# Substitutions in an antibody Fv against an HMA domain-containing protein

Target, from an HMA domain-containing protein: MITNYKITGMTCGHCVNAVTSEVSEIDGVTDVDVQLEGGKMAVTSESEIDFEAIKEAVDEAGDYTVELA

Starting Fv, with each chain numbered sequentially: VH: EVQLVESGGGLVQPGRSLRLSCTASGFTLSDYVIDWVRQAPGKGLEWVAEIENKLFNYHTEYAESVKGRFTISRDDSKSIVYLQMNSLRTEDTALYYCTRTDTDPNGSLLPTGMGVWGKGTTVTVSS VL: DIQMTQSPSSVSASVGDRVTITCRASQSVSIFLNWYQQKPGKAPKLLIYKASNLQSGVPSRFSGSGSGTDFTLTISSLQPEDFASYFCQQVVRAPVTFGGGTKVEME

This is the structural model for those sequences.
């Protein structure tokens, strides 16, 4: 399944890499696509991922915020 | 025909300033992230500064060793990126490259690596 | 900061040899690791991005592998033009950092 999120606060290309890295480590996540424009993140997973896990992963990447799109 | 050409290097005394220029041709500069990377004689590569493209509102970042002394800026209308280097120190002696970070041709506009490099300009800081 | 440690610092090899260079990150960089080649007096050249993707125009004898903290660049059959220095680079967190380099020399 694919779940869409909005990330605010990314200011660079390597910030995108950091978010991708942390979210990809969540159990059940099979693909992560973060787009530079608009801060959009599409997470492909086997089942629904707990939003707190997404929030924690994004917090590990940096001073960013995330919400369901 | 994509090119980056650095200029403005030279021999200067500690505490003085230099401004480096990186002139871009063959591509639209505002679409790309530009970095400065330096290499001291006989040493490895050290990232110095970067300036983001238009999508990231031209955000800048600096290595801790140069923060507060160096300023990266760009003038997209002239296709030039600058590195203003103030309060120069002997440890700033290096060959300075500007680089363009490429984007994935098969994906979104996400960065891949520094695919375009200039020939570099030499900065020597010595008494 | 993420430190990148390359080994060996140098290797002596002959044309036709298989050469393997490793890069180790002090913390996970996922797949966001690049490899560069630098010949004396020349600018670096991007070989591989995202750990294993060959940059356009780079010969297929170059390959990259790994994820997380441990990465490998392999030259399957060394050619005369491959005597150079090689650098890894992480691009997951600022400051962007390079490995110390590996010099591949003629035996």
């Amino acid at each position: 399944m694919i779940t869409n999120y909005k990330i605010t606060g990314m200011t660079c290309g390597h910030c995108v890499n950091a978010v991708t890295s942390e979210v990809s480590e969540i159990d059940g996540v099979t693909d992560v696509d973060v787009q530079l424009e608009g801060g959009k993140m599409a997470v492909t997973s086997e089942s629904e991922i707990d939003f707190e896990a997404i929030k924690e992963a994004v917090d590990e990447a940096g001073d960013y915020t995330v919400e369901l799109a | 025909e994509v090119q980056l050409v650095e200029s403005g290097g030279g021999l200067v005394q500690p505490g003085r300033s230099l401004r480096l220029s990186c002139t871009a041709s063959g591509f639209t500069l505002s679409d790309y992230v530009i970095d400065w990377v330096r290499q001291a004689p006989g040493k490895g590569l050290e990232w110095v500064a970067e300036i983001e493209n238009k999508l990231f509102n031209y955000h800048t970042e600096y290595a801790e060793s140069v923060k507060g002394r160096f300023t990266i800026s760009r003038d997209d209308s002239k296709s030039i990126v600058y590195l203003q280097m103030n309060s120069l120190r002997t440890e700033d002696t290096a060959l300075y490259y500007c680089t363009r970070t490429d984007t994935d041709p098969n994906g979104s506009l996400l960065p891949t690596g520094m695919g375009v490099w200039g020939k570099g300009t030499t900065v020597t800081v010595s008494s | 900061d993420i430190q990148m440690t390359q080994s060996p610092s140098s290797v002596s090899a002959s044309v036709g040899d298989r050469v393997t260079i490793t890069c180790r990150a002090s913390q996970s960089v996922s797949i966001f690791l690049n490899w560069y080649q630098q010949k004396p007096g020349k600018a670096p050249k991007l070989l591989i991005y995202k750990a294993s993707n060959l940059q356009s125009g780079v010969p297929s004898r170059f390959s990259g592998s790994g994820s997380g903290t441990d990465f490998t660049l392999t030259i399957s059959s060394l050619q005369p033009e491959d005597f150079a220095s090689y650098f890894c680079q992480q691009v997951v967190r600022a400051p962007v950092t390079f490995g110390g380099g590996t010099k591949v020399e003629m035996e």

All structures and outcomes here come from computation, and none reflects a measured affinity.

## Heavy Pro111Val

Heavy Pro111, in CDR-H3, rests against target Gly13. With valine, predicted binding is unchanged. Valine makes the same contact, suggesting that the proline ring is dispensable. The parent sequence, which is replaced only when a mutant outperforms it, stays the same.

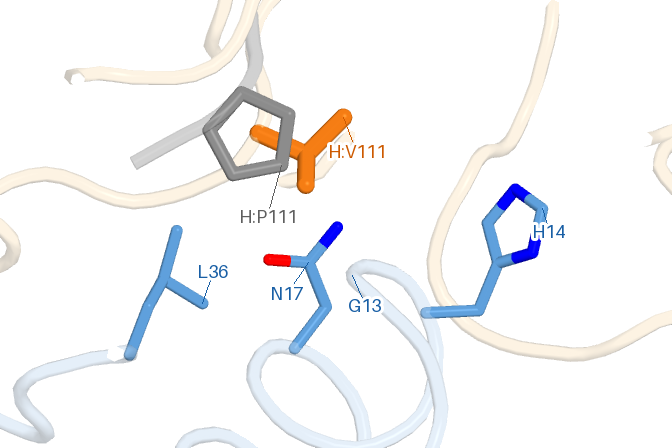
Heavy Pro111Val, with the old side chain gray, the new one orange, and target Gly13, His14, Asn17 and Leu36 blue. Here and below, any dashes link polar atoms that lie close in one sampled model; the text goes by what most predictions agree on, which may be fewer bonds.

## Heavy Leu109Gly

Heavy Leu109, in the same loop, only grazes target Leu36. Removing its side chain makes no appreciable difference to predicted binding. Glycine is equally peripheral, so the leucine probably contributes little.

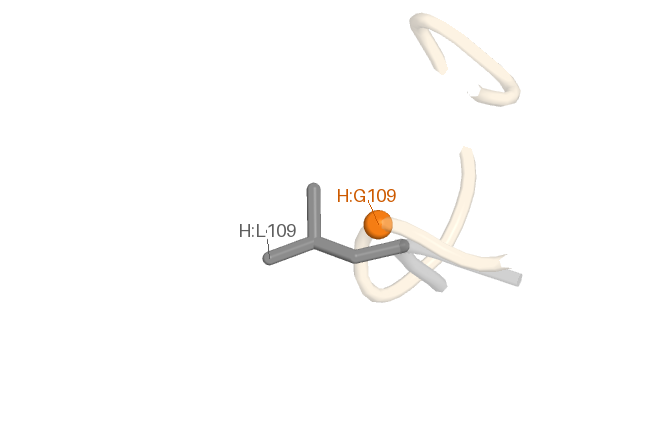
Heavy Leu109Gly, with no target residue close enough to show.

## Light Phe32Met

Light Phe32, in CDR-L1, lies against Asn17, Thr20 and Ser21 of a target helix. The methionine mutant is predicted to bind about as well as the parent sequence. It keeps the first two contacts, and light Ser28 gains a hydrogen bond to target Glu25. A long, flexible hydrophobic side chain can apparently replace the ring.

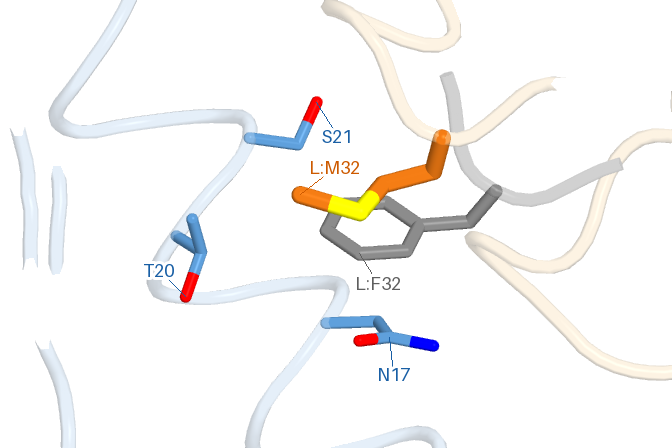
Light Phe32Met beside target Asn17, Thr20 and Ser21.

## Heavy Leu55Tyr

Heavy Leu55, in CDR-H2, touches target Glu37. Tyrosine leaves predicted binding unchanged. It finds no lasting partner, which suggests that the Glu37 contact matters little.

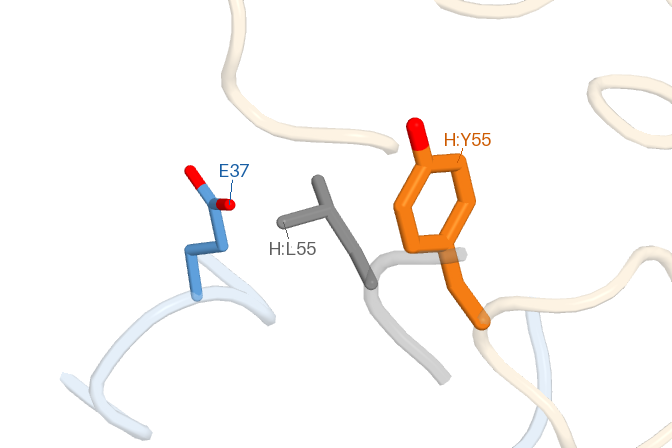
Heavy Leu55Tyr near target Glu37.

## Heavy Glu50Asp, Phe56Tyr and His59Asn

In CDR-H2, heavy Glu50 hydrogen-bonds to target His14, heavy Phe56 covers target Met10, Thr11, Cys12 and Leu36, and heavy His59 touches Thr11. Predicted binding holds level when all three are replaced.

The shorter Asp50 loses its bond, and Asn59 scarcely reaches Thr11. Tyr56 leaves Cys12 but hydrogen-bonds to the Leu36 backbone, while heavy Glu61 packs against His14. Gains may offset losses, and the parent sequence is retained.

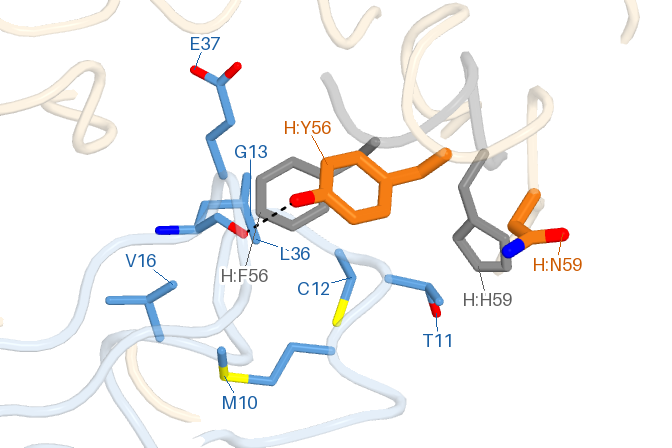
Heavy Phe56Tyr and His59Asn with target Met10, Thr11, Cys12 and Leu36.

## Heavy Leu109Gly, Leu110Gln and Pro111Val

Heavy Leu110 contacts target Val16 and Leu36, flanked by the peripheral Leu109 and by Pro111 on target Gly13. This triple mutant is predicted to bind better and becomes the parent sequence.

Gly109 remains marginal, Gln110 keeps Val16, and the Val111 backbone gains a hydrogen bond to target Asn17. Heavy Ser108 now bonds backbone to backbone with target Leu36, and light Ser28 bonds to target Glu25. The loop may settle into a better position for main-chain bonding. Two of these substitutions are neutral alone, so the gain could come from Gln110 or from the combination.

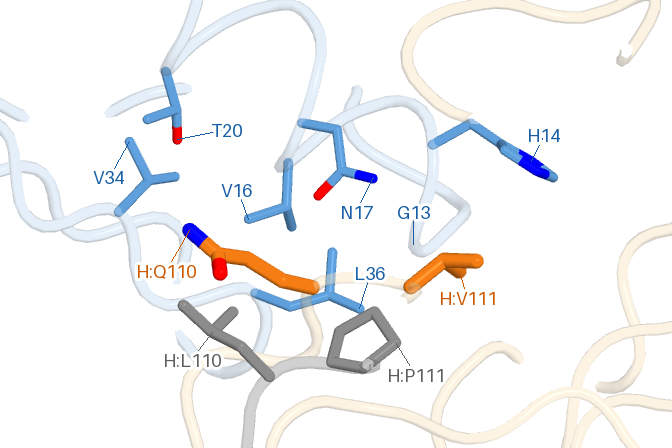
Heavy Leu110Gln and Pro111Val with target Gly13, Val16, Asn17 and Leu36.

## Heavy Phe56Tyr and Gly109Met, light Ser28Leu

Heavy Phe56 now contacts target Thr11 and Leu36, heavy Gly109 skims Gly13 and Leu36, and light Ser28 bonds to Glu25. Together the substitutions reduce predicted binding and are dropped.

Tyr56 retains only Leu36, Met109 adds no firm contact, and Leu28 touches Glu25 without a hydrogen bond. Replacing a hydroxyl with hydrocarbon beside a carboxylate may be costly, although its effect is not isolated.

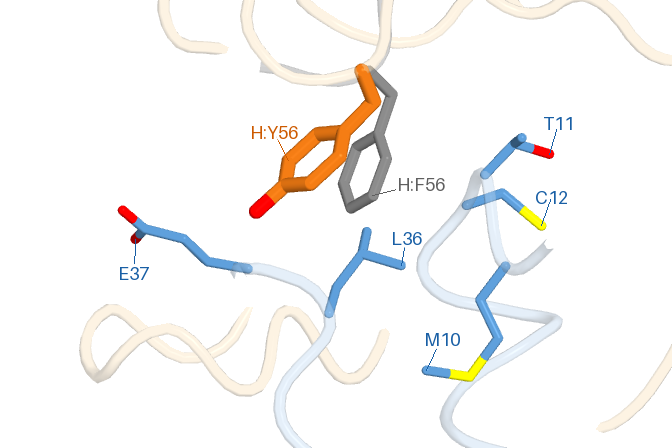
Heavy Phe56Tyr near target Thr11, Cys12 and Leu36.

## Heavy Glu52Gly

Heavy Glu52, in CDR-H2, sits against target Cys12. Glycine is predicted to strengthen binding and enters the parent sequence.

Gly52 makes no stable contact, but heavy His59 now reaches Cys12, while heavy Phe56 leaves target Thr11. Removing the glutamate may relieve crowding or avoid the cost of partly burying a charge.

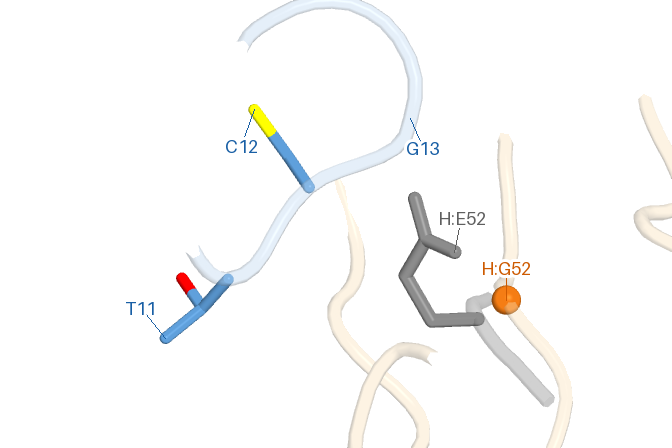
Heavy Glu52Gly beside target Thr11, Cys12 and Gly13.

## Heavy Asn106Asp

Heavy Asn106, in CDR-H3, brushes target Gln35. Predicted binding is unchanged with aspartate, so the parent sequence keeps asparagine. The contact remains faint, probably leaving the new charge in solvent.

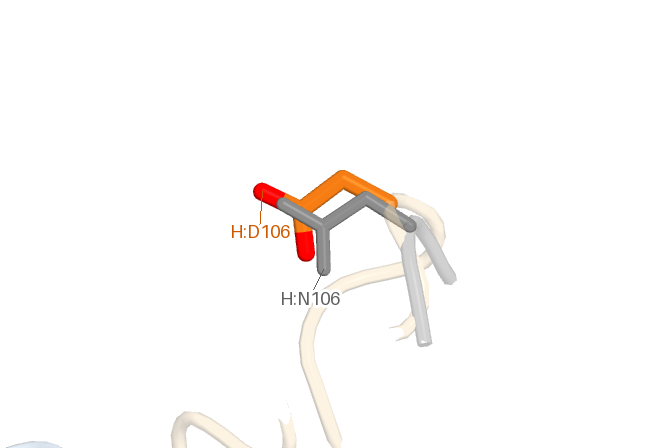
Heavy Asn106Asp, with no target residue within drawing range.

## Heavy Glu50Ser, Phe56Met and His59Lys

Heavy Glu50 bonds to target His14, heavy Phe56 meets Gly13 and Leu36, and heavy His59 lies against Thr11 and Cys12. The mutant is predicted to bind much worse and is set aside.

Ser50 loses His14, although heavy Glu61 gains a bond to it. Met56 contacts target Thr11, Cys12 and Leu36, while Lys59 bonds to Thr11 but leaves Cys12. Since the earlier Asp50 mutant loses the same His14 bond without penalty, removing the ring at 56 or adding charge at 59 may contribute.

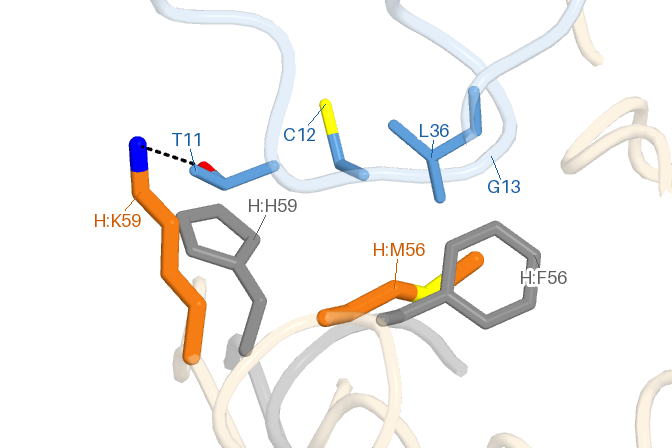
Heavy Phe56Met and His59Lys with target Thr11, Cys12, Gly13 and Leu36.

## Heavy Leu55Ile and Ser108Gln, light Ser30Pro

Heavy Leu55 and the heavy Ser108 backbone both engage target Leu36, while light Ser30 touches target Ser21. Predicted binding is greatly reduced, and the parent sequence stands.

Ile55 nearly loses Leu36, Gln108 keeps the backbone bond and adds target Gln35, and Pro30 still meets Ser21. These modest changes do not explain the large loss, though proline or a β-branched isoleucine could strain a loop.

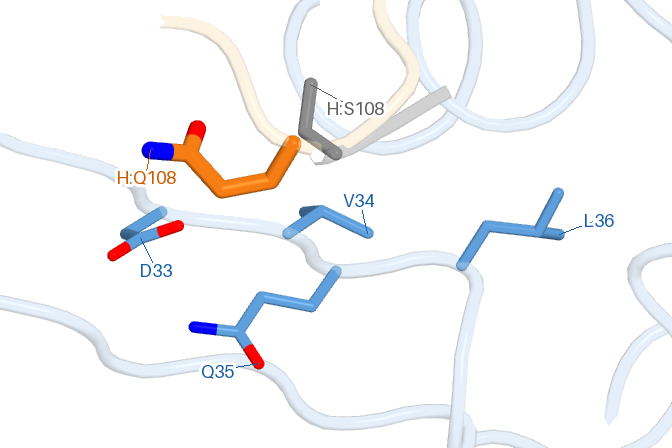
Heavy Ser108Gln alongside target Asp33, Val34, Gln35 and Leu36.

## Heavy Phe56Leu and Ser108Trp, light Val91Thr

Heavy Phe56 contacts target Gly13 and Leu36. The backbones of heavy Ser108 and light Val91, in CDR-L3, bond to target Leu36 and Asn17, respectively. These substitutions are predicted to weaken binding sharply and are not kept.

Both backbone bonds survive. Leu56 contacts target Thr11, Cys12 and Leu36, Trp108 reaches target Gln35, and Thr91 adds a bond to Asn17. Extra contacts evidently need not help, and the cost may lie in the lost ring at 56 or the bulk at 108.

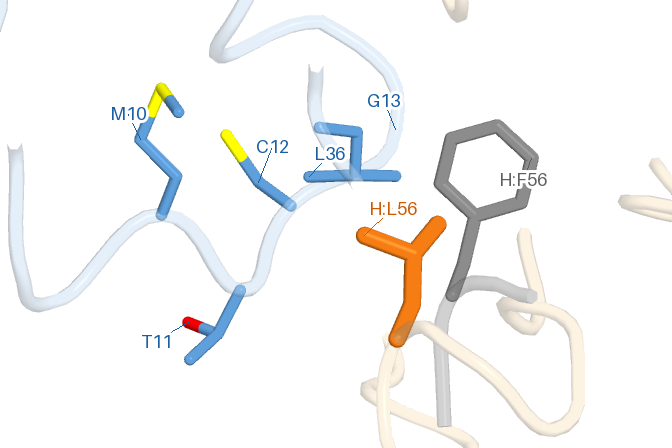
Heavy Phe56Leu with target Thr11, Cys12, Gly13 and Leu36.

## Heavy Gly109Leu, Gln110Leu and Val111Ala

Heavy Gly109 and Gln110 lightly touch the target around Val16, while heavy Val111 covers Gly13 and His14 and bonds through its backbone to Asn17. Predicted binding falls steeply, so the mutant is discarded.

The pose shifts, with Leu110 taking over the contacts of Val111, and Leu109 and Ala111 only grazing Asn17. Heavy Ser108 loses its bond to target Leu36, as does light Arg93 to the target Glu60 backbone. This supports the idea that the three residues position the loop together.

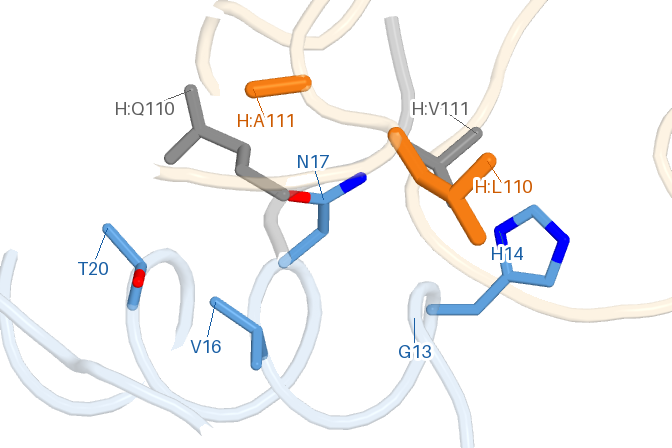
Heavy Gln110Leu and Val111Ala near target Gly13, His14, Val16 and Asn17.

## Heavy Asn106Asp, light Leu33Phe and Ser52Thr

Heavy Asn106 skims target Gln35, while light Leu33 in CDR-L1 and light Ser52 in CDR-L2 have no lasting target contact. Predicted binding is greatly improved, and all three substitutions join the parent sequence.

None gains a contact itself. Instead, heavy Glu50 packs against target His14, heavy His59 bonds to the target Thr11 backbone, and heavy Gln110 settles against target Val16. Because Asn106Asp is neutral alone, the light substitutions probably contribute, perhaps by adjusting how the loops are supported.

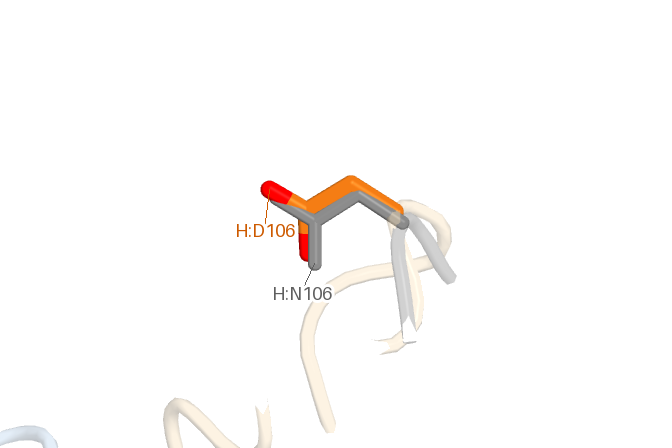
Heavy Asn106Asp, with no target residue near enough to appear.

## Light Phe32Val

Light Phe32 now rests on target Asn17 and Thr20. The valine mutant is predicted to bind far worse, and phenylalanine stays. No reliable pose emerges, so new contacts cannot be assigned. Given the earlier tolerance of methionine, valine may be too short or too branched to cover the helix.

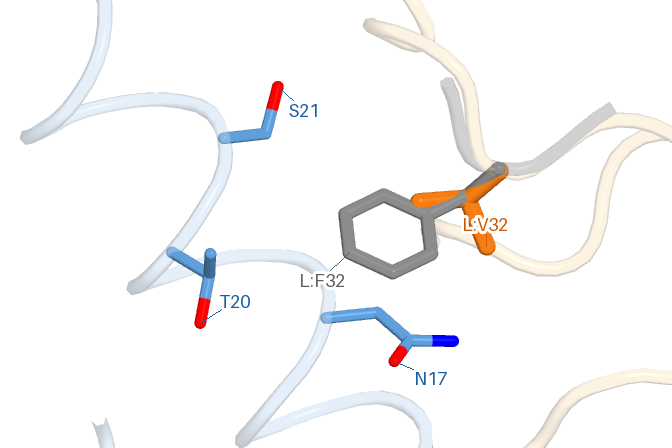
Light Phe32Val with target Asn17, Thr20 and Ser21.

## Heavy Glu50Phe and Leu55Asp, light Val29Ile

Heavy Glu50 bonds to and packs against target His14, heavy Leu55 contacts Leu36, and light Val29 grazes Ser21. The combination strongly reduces predicted binding and is rejected.

Phe50 touches His14 without a hydrogen bond, Asp55 hardly reaches Leu36, and Ile29 remains peripheral. Bonds from heavy His59 to target Thr11 and light Val91 to His14 also disappear. Lost polar partners and a charge near hydrophobic Leu36 are both plausible causes.

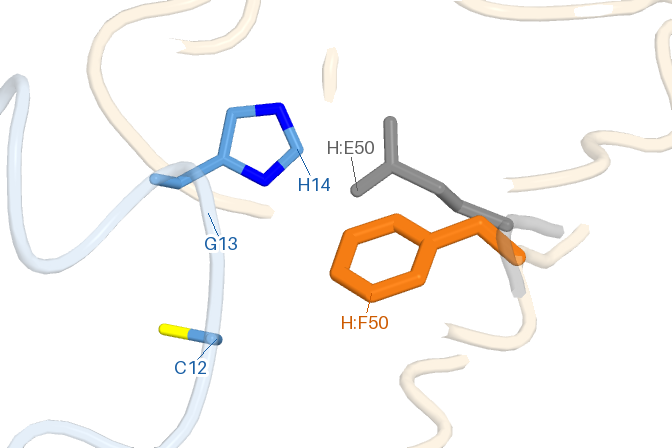
Heavy Glu50Phe beside target Cys12, Gly13 and His14.

## Heavy Leu55Ile, light Phe32Val and Ala94Gly

Heavy Leu55 meets target Leu36, light Phe32 covers Asn17 and Thr20, and light Ala94 brushes His14. Predicted binding is much reduced, and the parent sequence is retained. The pose is too uncertain to interpret. Phe32Val does similar damage alone and could account for the result.

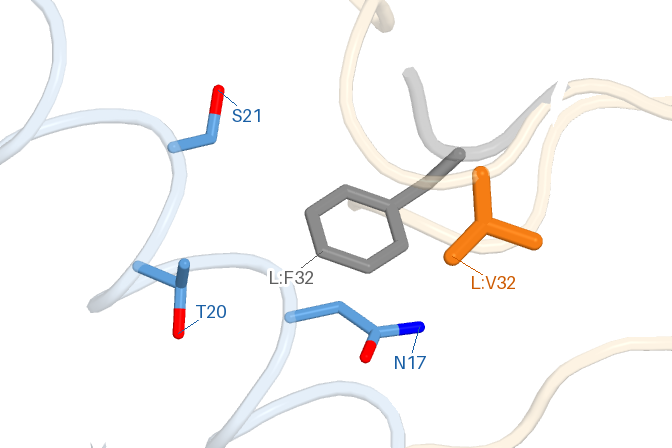
Light Phe32Val near target Asn17, Thr20 and Ser21.

## The final design and what the target favors

The best design carries heavy Glu52Gly, Asn106Asp, Leu109Gly, Leu110Gln and Pro111Val, with light Leu33Phe and Ser52Thr. Its interface is confidently modelled, and it is predicted to bind far better than the starting Fv.

Final sequence: VH: EVQLVESGGGLVQPGRSLRLSCTASGFTLSDYVIDWVRQAPGKGLEWVAEIGNKLFNYHTEYAESVKGRFTISRDDSKSIVYLQMNSLRTEDTALYYCTRTDTDPDGSGQVTGMGVWGKGTTVTVSS VL: DIQMTQSPSSVSASVGDRVTITCRASQSVSIFFNWYQQKPGKAPKLLIYKATNLQSGVPSRFSGSGSGTDFTLTISSLQPEDFASYFCQQVVRAPVTFGGGTKVEME

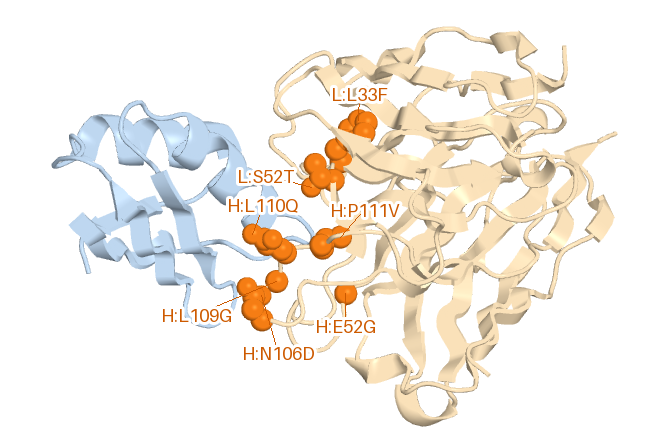
The final complex, with the target pale blue, the binder pale orange and the substituted side chains as orange spheres.

Around target Thr11 to His14 and Leu36, the predictions favor hydrogen-bonding residues at heavy 50 and 59, glycine at 52, leucine at 55 and an aromatic ring at 56. In CDR-H3 they favor heavy Gly109, Gln110 and Val111 together, with backbone bonds from heavy Ser108 to target Leu36 and from Val111 to target Asn17.

Along the target helix, they favor a large hydrophobic side chain at light 32, backbone bonds from light Val91 to His14 and Asn17, and polar partners for the target's acids: light Ser28 for Glu25 and a light Arg93 salt bridge for Glu22. Light Phe33 and Thr52, introduced with heavy Asp106, may help indirectly.

The clearest thing to avoid is valine at light 32. The predictions also disfavor combinations containing bulky residues at heavy 108, isoleucine or aspartate at heavy 55, or nonaromatic residues at heavy 56, although their individual costs remain unresolved.